# Stepwise design of an antibody Fv against an ATP-cone protein

The target is an ATP-cone domain-containing protein from the DPANN group: MVKVVKKGGKKEAFVPKKIRTSVQMAAKEAGMAPRQIGDLIEDVAEPVIKLYSKRRVVKTADLRRSLLGRLDRKAKKVSAAWRRHERKRKKK

The starting Fv, numbered sequentially along each chain, is: VH: EVQLVESGPGLVQPSQSLSITCTVSGFSLTDKQIHWVRQSPGKGLEWLGVIFSDGLTMYNAAFISRLSITKDNSKSQVFFKMNSLQPNDTAVYYCDRFWSYSISEDYWGQGTLVTVSA VL: DVLMTQSPLSLPVSLGDQASISCRSSQTLVDSNGKNDLEWYLQKPGQSPKLLIYKVSNREYGVPDRFSGSGSGTDFTLKISRVEAEDLGVYYCFQDGFAKPTFGGGTKLEIK

Predicted starting complex, target first:
């Protein structure tokens, strides 16, 4: 079973659905068309899931970096929306 | 090889619900998104919504209060349900798989006519 | 919502004529990659719509080279260099670059 290590050392199960949902929500917030959102699931979320499903332990920072790096290349407005959403959560 | 086939009720009474089943073949619903579009004499072609490969949905805002799209991956079926039909909901309803980079062709079902009696 | 306005609504032609169909969007269709997500569909009588052109100017597989698309931003054109009987039907432009995909109202290509 793949484990995800959060900041602070806490371990959780690797949950592919959380990755898919996060990409979808960022793309929706960025105003992307529905077809394009589905394409990002295939081109960004699934490759990252496949890559990290081979690991025993995954750091959330590495997972985040891989997702955002791919989004920066394929859909900059989505990675910008992702970073804006992260900033809003930190202010709460 | 790739095929989508809609199956619907034909005639619906006002205020009742519409249920349409889209049966797909030649691909897996776990891999592809399915969109719904209708065509009416008054409004032409209207996009209604999508169900993504992972089962999440997006809906046209004008329909979000009365539209539900679900699926059964093992049966290769997508289910379209729309409540509170009125005569201006009379249309041909399509399920479709739009073009993408990994798929060079679009695929539409043949459409199913739904008539809402006056 | 992005409104897609087509003209003309009806285009009577003789076989062999050139035909030109216009589509105008209420907002620019330039995406984050500098590309316009504009498609053209043909619906022949009794059939479902079928993709002809994607991303403004790319012909779908099997579409004859007498079909060409052009334009950018808000103004787009589909041209048919020599109309054949199988080209008759209703042409729709379609944008899928925003949260709500929208179609044009259609242009009926028909014999004079």
């Amino acid at each position: 079973m793949v484990k995800v290590v959060k900041k602070g050392g806490k371990k959780e199960a690797f949950v592919p659905k959380k990755i898919r949902t996060s990409v979808q929500m960022a793309a929706k917030e960025a105003g992307m068309a529905p077809r394009q959102i589905g394409d990002l699931i295939e081109d960004v979320a699934e490759p990252v899931i496949k890559l990290y499903s081979k690991r025993r332990v995954v750091k959330t920072a590495d997972l985040r970096r891989s997702l955002l790096g791919r989004l920066d290349r394929k859909a900059k407005k989505v990675s910008a929306a992702w970073r804006r959403h992260e900033r809003k959560r930190k202010k709460k | 090889e790739v095929q989508l086939v809609e199956s619907g009720p034909g005639l619906v009474q006002p205020s009742q619900s519409l249920s349409i089943t889209c049966t797909v073949s030649g691909f897996s619903l776990t891999d592809k998104q399915i969109h719904w579009v209708r065509q009416s004499p008054g409004k032409g072609l209207e996009w209604l919504g999508v169900i993504f490969s992972d089962g999440l949905t997006m809906y046209n805002a004008a329909f979000i209060s009365r539209l539900s799209i679900t699926k059964d991956n093992s049966k290769s079926q997508v289910f379209f349900k729309m409540n509170s039909l009125q005569p201006n909901d009379t249309a041909v309803y399509y399920c479709d798989r739009f073009w993408s980079y990994s798929i060079s062709e679009d695929y539409w079902g043949q459409g199913t006519l739904v008539t809402v009696s006056a | 919502d992005v409104l897609m306005t087509q003209s003309p609504l009806s285009l009577p032609v003789s076989l062999g004529d050139q035909a030109s169909i216009s589509c105008r969007s209420s907002q620019t269709l330039v995406d984050s990659n500098g590309k316009n997500d504009l498609e053209w569909y043909l619906q022949k009588p009794g059939q479902s719509p079928k993709l002809l052109i994607y991303k403004v100017s790319n012909r779908e597989y099997g579409v004859p080279d007498r079909f060409s698309g052009s334009g950018s931003g808000t103004d787009f054109t589909l041209k048919i260099s020599r109309v054949e009987a199988e080209d008759l039907g209703v042409y729709y432009c379609f944008q899928d670059g925003f949260a709500k995909p929208t179609f044009g109202g259609g242009t009926k290509l028909e014999i004079k």

Every complex described here is a model, and every binding outcome is a prediction drawn from those models.

## Step 1. VH S53D and VL D37Y

VH S53, in CDR-H2, grazes target I41, while VL D37, in CDR-L1, grazes target Q36. Swapping both improves predicted binding, and the variant becomes the template, the design that receives the next swaps.

The pose shifts. VH D53 hydrogen-bonds to target Q24, and VL Y37 lies against target R35, Q36 and D39, hydrogen-bonding to D39. Both positions now engage the target, so either may contribute.

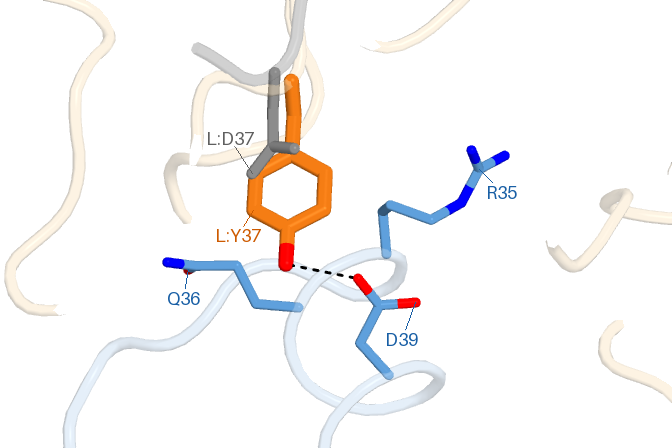
VL D37Y near target R35, Q36 and D39, with the old binder laid onto the new pose, the old side chain gray, the new one orange and target residues blue. Throughout, dashed lines are the polar contacts of just the one model drawn; some don't hold up in repeat predictions, and the text doesn't count them.

## Step 2. VH F52Y/T57V/M58K/Y101E

In CDR-H2, F52 contacts target Q24, P34 and I37, the T57 backbone hydrogen-bonds to target K28, and M58 rests against K28 and P34. In CDR-H3, Y101 touches target D39. The variant is a far poorer predicted binder and is discarded.

No reliable pose emerges. Charge repulsion is a possibility, since the swaps put lysine near target K28 and glutamate near target D39.

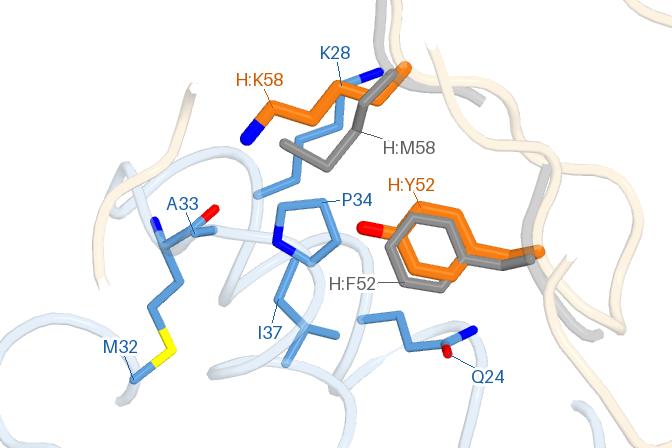
VH F52Y/M58K laid onto the earlier pose, near target Q24, K28, P34 and I37.

## Step 3. VH S102K

S102, in CDR-H3, hydrogen-bonds to target E42. The predicted effect of lysine here is positive, and the swap is kept.

VH K102 forms a salt bridge with target D43, while VH W99 and I103 gain contact with E42. A long, positively charged side chain probably suits this acidic stretch of target helix.

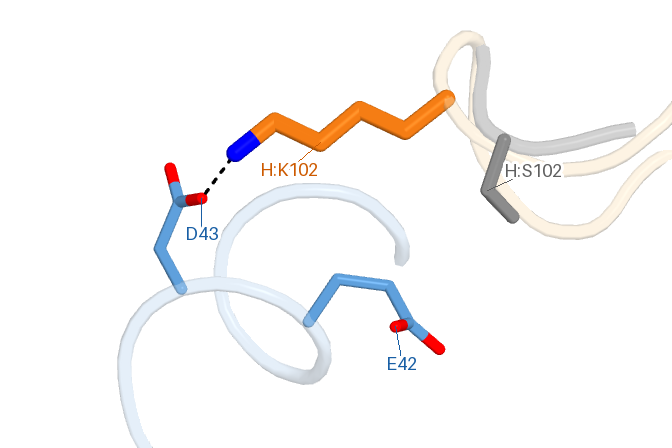
VH S102K beside target E42 and D43.

## Step 4. VH L56S

L56, in CDR-H2, lies against target Q24 and M25. With serine, predicted binding is reduced, so leucine stays.

VH S56 hydrogen-bonds to target K28 but leaves Q24 and M25 uncovered. Nonpolar contact with this helix appears to be worth more than the new polar bond.

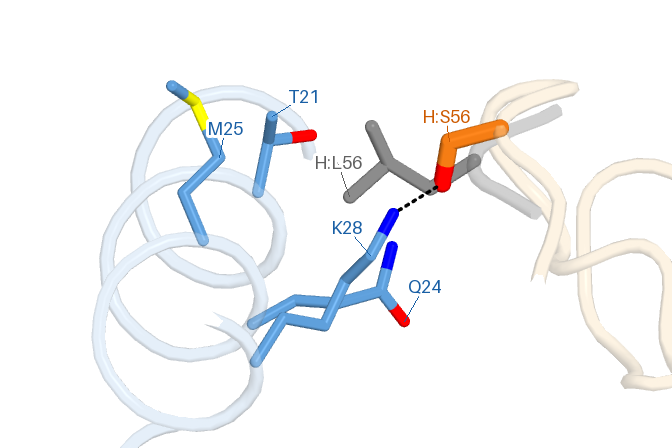
VH L56S near target Q24, M25 and K28.

## Step 5. VH Y101H and VL N33T

VH Y101 contacts target R35 and D39, with a backbone hydrogen bond to D39. VL N33, in CDR-L1, hydrogen-bonds to the backbone of target K74. The predicted effect is negative, and the template stands.

VH H101 touches target E42 instead, and VL T33 touches target A75. Their old hydrogen bonds are gone, as are those from VH D53 and D54 to target Q24, so the cost may be spread across the interface.

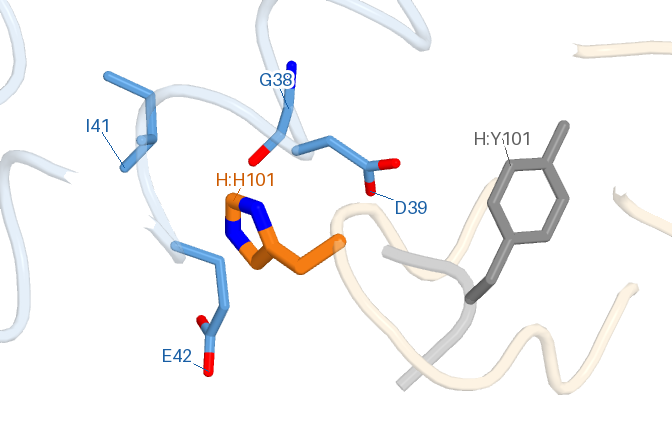
VH Y101H near target D39 and E42, with the old binder laid onto the new pose.

## Step 6. VH F52L/F98V/W99Y and VL A99V

VH F52 contacts target Q24, P34 and I37. In CDR-H3, F98 touches target R35, and W99 rests against target I41 and E42, hydrogen-bonding to E42. VL A99, in CDR-L3, skims target G31, A33 and P34. Predicted binding is essentially unchanged, and the swaps are dropped.

VH L52 retains only Q24, VH V98 and Y99 both meet R35, and VL V99 touches G31. These contacts may offset the loss of salt bridges to R35 from VH D96 and VL E39.

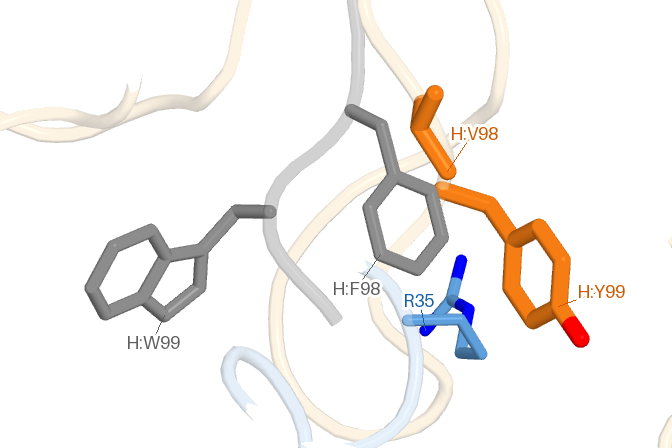
VH F98V/W99Y around target R35, with the old binder laid onto the new pose.

## Step 7. VH F98L/Y101D and VL G97E

VH F98 touches target R35, and VH Y101 spans R35 and D39. The backbone of VL G97, in CDR-L3, hydrogen-bonds to target Q36. This combination is a poorer predicted binder and is set aside.

VH L98 still meets R35, but VL E97 loses the bond to Q36. VH D101 brings a negative charge close to target D39, a plausible source of repulsion.

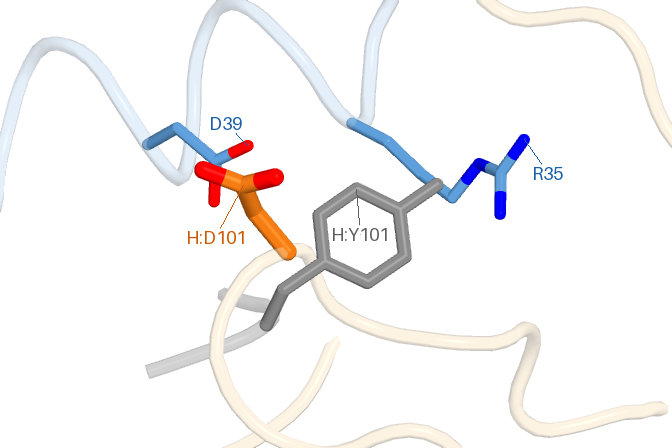
VH Y101D near target R35 and D39.

## Step 8. VH D54S/S100T and VL D96V

VH D54, in CDR-H2, hydrogen-bonds to target T21 and Q24, and VH S100, in CDR-H3, touches target D39. VL D96, in CDR-L3, lies against target R35 and makes hydrogen bonds to its backbone and to Q36. Predicted binding is improved, giving a new template.

VH S54 keeps the Q24 bond and touches T21, VH T100 meets target E42, and VL V96 stays against R35. Burying a carboxylate is costly, so removing acids while preserving contact may help, though no swap is tested alone.

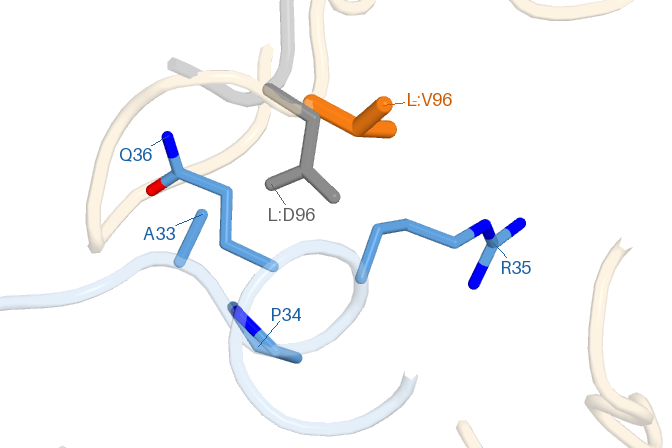
VL D96V near target P34, R35 and Q36.

## Step 9. VH T100S and VL F98S

VH T100 rests against target E42, while VL F98, in CDR-L3, only brushes target A33 and P34. The predicted effect is neutral, so the template is retained.

VH S100 adds a hydrogen bond to E42, and VL S98 remains peripheral. Neither the threonine methyl group nor the aromatic ring seems essential.

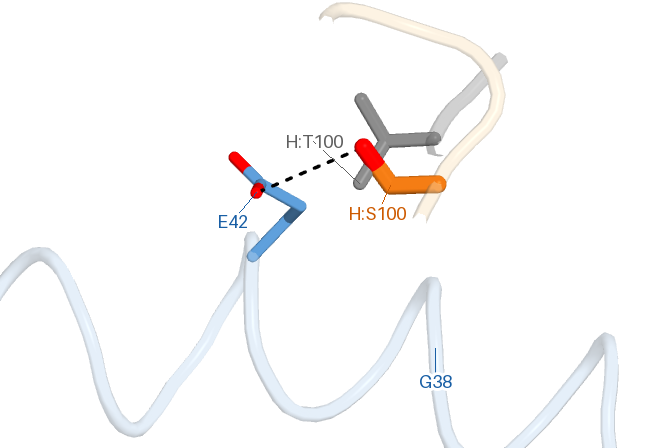
VH T100S near target G38 and E42.

## Step 10. VH T30I/T100E and VL D31F/G97S

The backbone of VH T30, in CDR-H1, hydrogen-bonds to target K17, and VH T100 touches target E42. VL D31, in CDR-L1, grazes target Q36, while VL G97 grazes A33 and Q36. Together the swaps reduce predicted binding and are not kept.

VH I30 preserves the backbone bond, VL F31 contacts target M32 and Q36, and the VL S97 backbone bonds to Q36. VH E100, however, has no stable partner, perhaps because target E42 repels it.

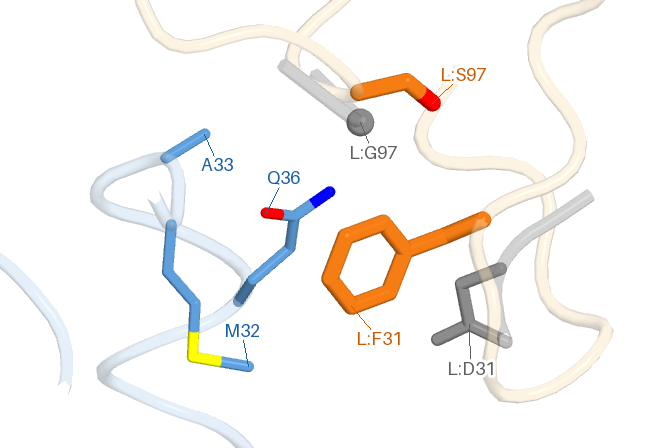
VL D31F/G97S near target M32, A33 and Q36.

## Step 11. VH D53I/L56G

D53 hydrogen-bonds to target Q24, and L56 covers target Q24, M25 and K28. The predicted effect is strongly negative, and both swaps are rejected.

VH I53 touches target R20 but has no polar group to offer Q24, and VH G56 scarcely reaches the helix. CDR-H2 probably suffers from losing polar and nonpolar contact together.

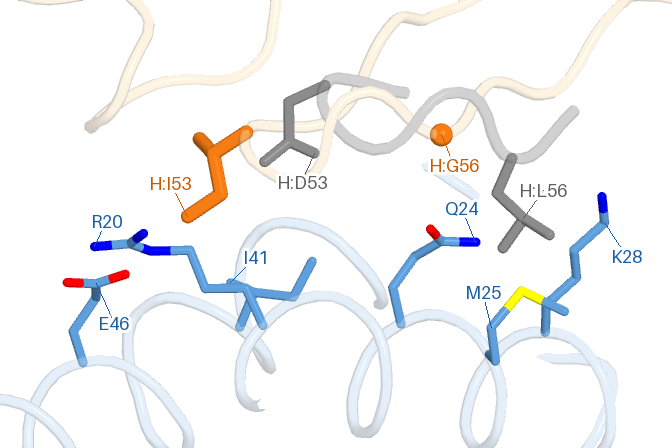
VH D53I/L56G near target R20, Q24, M25 and K28.

## Step 12. VH D53Q/S54Q and VL F98Y/P101Y

VH D53 and S54 both hydrogen-bond to target Q24, and S54 also touches T21. In CDR-L3, F98 brushes target A33 and P34, and P101 brushes P34. The result is a much poorer predicted binder, leaving the template in place.

VL Y101 gains contact with target A33, P34 and R35, while VL Y98 stays marginal. Both VH glutamines lose the bonds to Q24, suggesting that this tight turn needs short side chains.

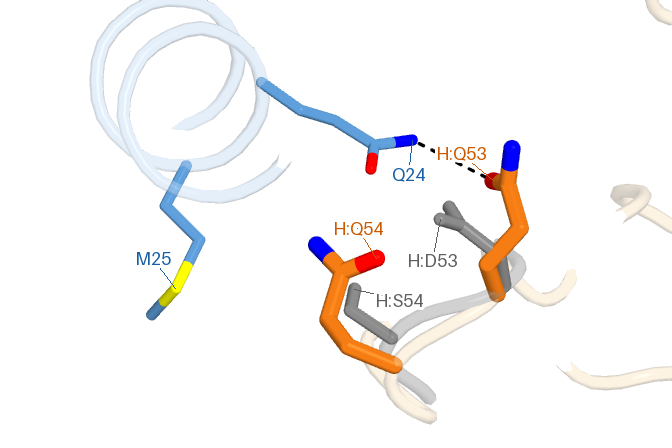
VH D53Q/S54Q near target Q24 and M25, with the old binder laid onto the new pose.

## Step 13. VH F98P/Y101P

Both residues contact target R35; Y101 also hydrogen-bonds to it and touches D39. Predicted binding stays about level, and the prolines are not adopted.

VH P98 still meets R35, VH P101 lies against target D39 and E42, and VH K102 gains a salt bridge to E42. CDR-H3 can apparently manage without these aromatic rings.

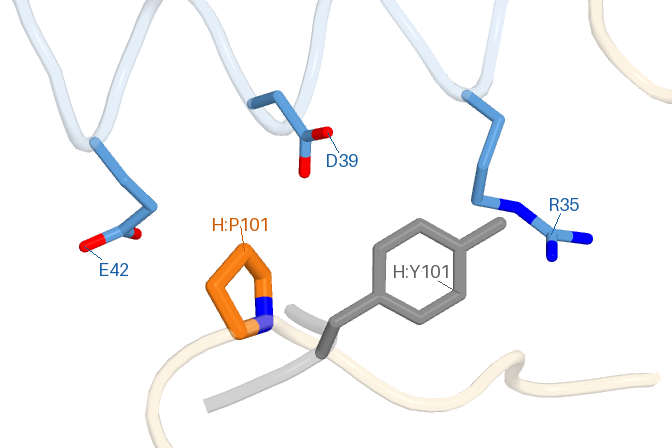
VH Y101P near target R35, D39 and E42.

## Step 14. VL N33V/E39D

In CDR-L1, N33 hydrogen-bonds to the backbone of target K74, and E39 forms a salt bridge with target R35. Predicted binding is largely unchanged, and the template carries on.

Neither new residue holds a stable contact. VH D96 picks up a salt bridge to R35, which may compensate.

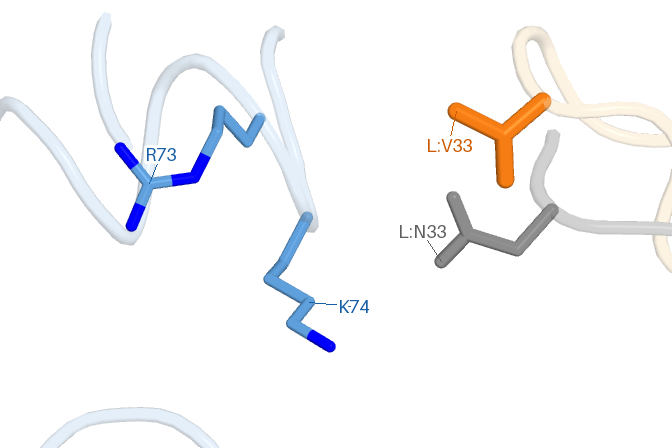
VL N33V near target R73 and K74.

## Step 15. VH S54F/Y101F and VL V96I

VH S54 touches target T21 and hydrogen-bonds to Q24. VH Y101 contacts target R35 and D39, hydrogen-bonding to R35, and VL V96 also touches R35. Predicted binding is sharply reduced, so the variant is abandoned.

VH F54 spreads over target T21, Q24 and M25, but neither it nor VH D53 bonds to Q24. VH F101 moves to target I41, while VL I96 stays with R35. A bulky ring at VH 54 may disrupt the turn's polar contacts.

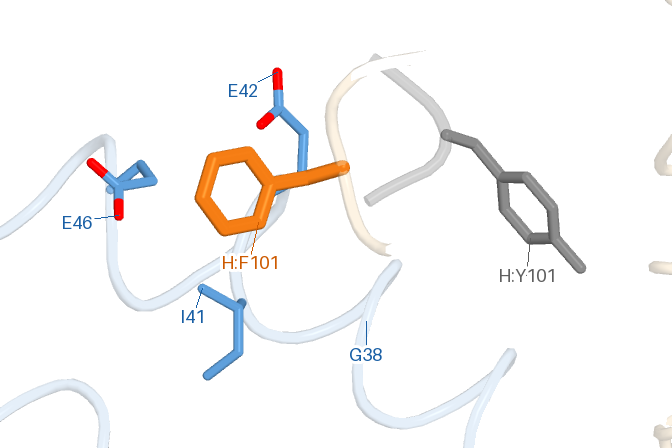
VH Y101F near target G38, I41 and E42, with the old binder laid onto the new pose.

## Step 16. VH H35I and VL N33W/F98Y

VH H35, in CDR-H1, touches target P34 and hydrogen-bonds to R35. VL N33 bonds to the target K74 backbone, and VL F98 brushes A33 and P34. The predicted effect is negligible, and nothing is carried forward.

VL W33 keeps the K74 bond and adds contact with target M32, Q36 and A75, while VL Y98 remains peripheral. VH I35 disengages, so gains and losses may cancel.

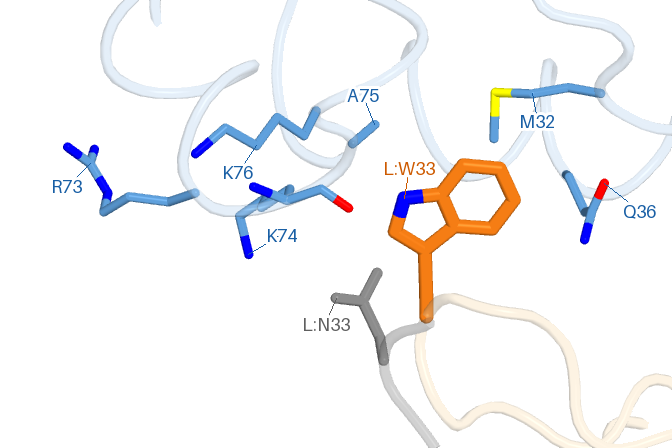
VL N33W among target M32, Q36, K74 and A75.

## Step 17. VH D53T/F98W

D53 hydrogen-bonds to target Q24, and F98 rests against target R35. The pair makes a poorer predicted binder and is not retained.

VH T53 keeps the bond, and VH W98 reaches both P34 and R35. These contacts do not explain the decline, although VH Y101 does lose its hydrogen bond to R35.

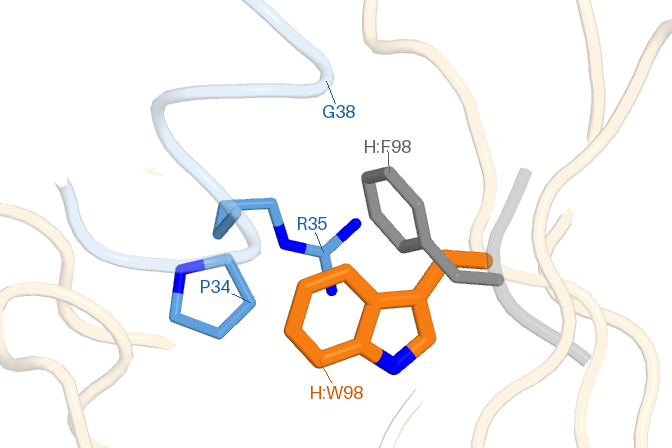
VH F98W near target P34, R35 and G38.

## Step 18. VH F52L/L56I/F98P/Y101Q

F52 contacts target Q24, P34 and I37, and L56 covers Q24, M25 and K28. F98 touches target R35, while Y101 hydrogen-bonds to R35 and also meets D39. Predicted binding is improved, and this variant becomes the template.

VH L52 keeps Q24, I56 keeps Q24 and M25, and P98 stays against R35. VH Q101 lies against target D39 and E42 and hydrogen-bonds to E42 and D43. A neutral amide plausibly suits this acidic patch, but the credit belongs to the set.

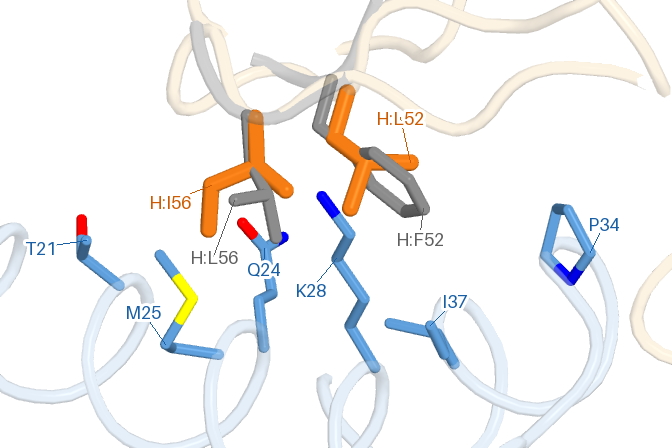
VH F52L/L56I near target Q24, M25, K28, P34 and I37.

## The final design

The best design, from step 18, is: VH: EVQLVESGPGLVQPSQSLSITCTVSGFSLTDKQIHWVRQSPGKGLEWLGVILDSGITMYNAAFISRLSITKDNSKSQVFFKMNSLQPNDTAVYYCDRPWTQKISEDYWGQGTLVTVSA VL: DVLMTQSPLSLPVSLGDQASISCRSSQTLVDSNGKNYLEWYLQKPGQSPKLLIYKVSNREYGVPDRFSGSGSGTDFTLKISRVEAEDLGVYYCFQVGFAKPTFGGGTKLEIK

It carries VH F52L/S53D/D54S/L56I/F98P/S100T/Y101Q/S102K and VL D37Y/D96V. It is a far better predicted binder than the starting Fv, with a confidently modeled interface.

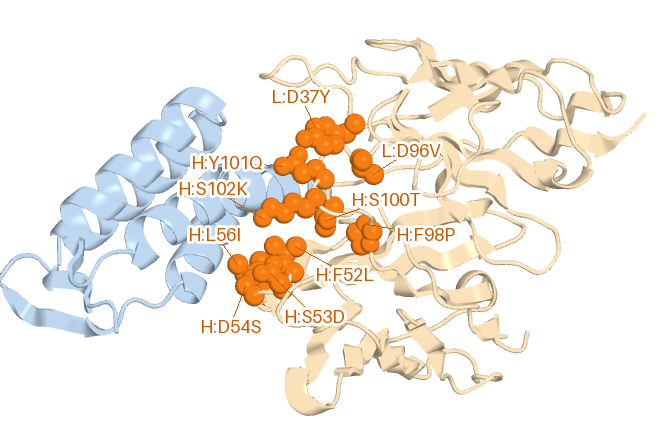
The final complex, with the target pale blue, the binder pale orange and side chains that differ from the start as orange spheres.

## What this target wants from a binder

Around target T21, Q24 and M25, the predictions favor short hydrogen-bonding residues at VH 53 and 54, here aspartate and serine, with leucine or isoleucine at VH 56. Variants with large residues at VH 53 or 54, or tiny ones at VH 56, all fare worse.

At the center, target P34 is cradled by VH Q33, H35, V50 and M58. Target R35 lies against VH P98 and W99 and VL Y37 and V96, and forms a salt bridge with VL E39. The models favor mostly uncharged contact here and tolerate a small residue at VH 98.

Toward target D39, E42 and D43, they favor hydrogen-bond donors and positive charge: VL Y37, VH Q101 and VH K102. Acidic residues at VH 100 or 101 appear only in poorer predicted binders and are best avoided. The evidence is firmest for lysine at VH 102 and against serine at VH 56, the swaps tested alone.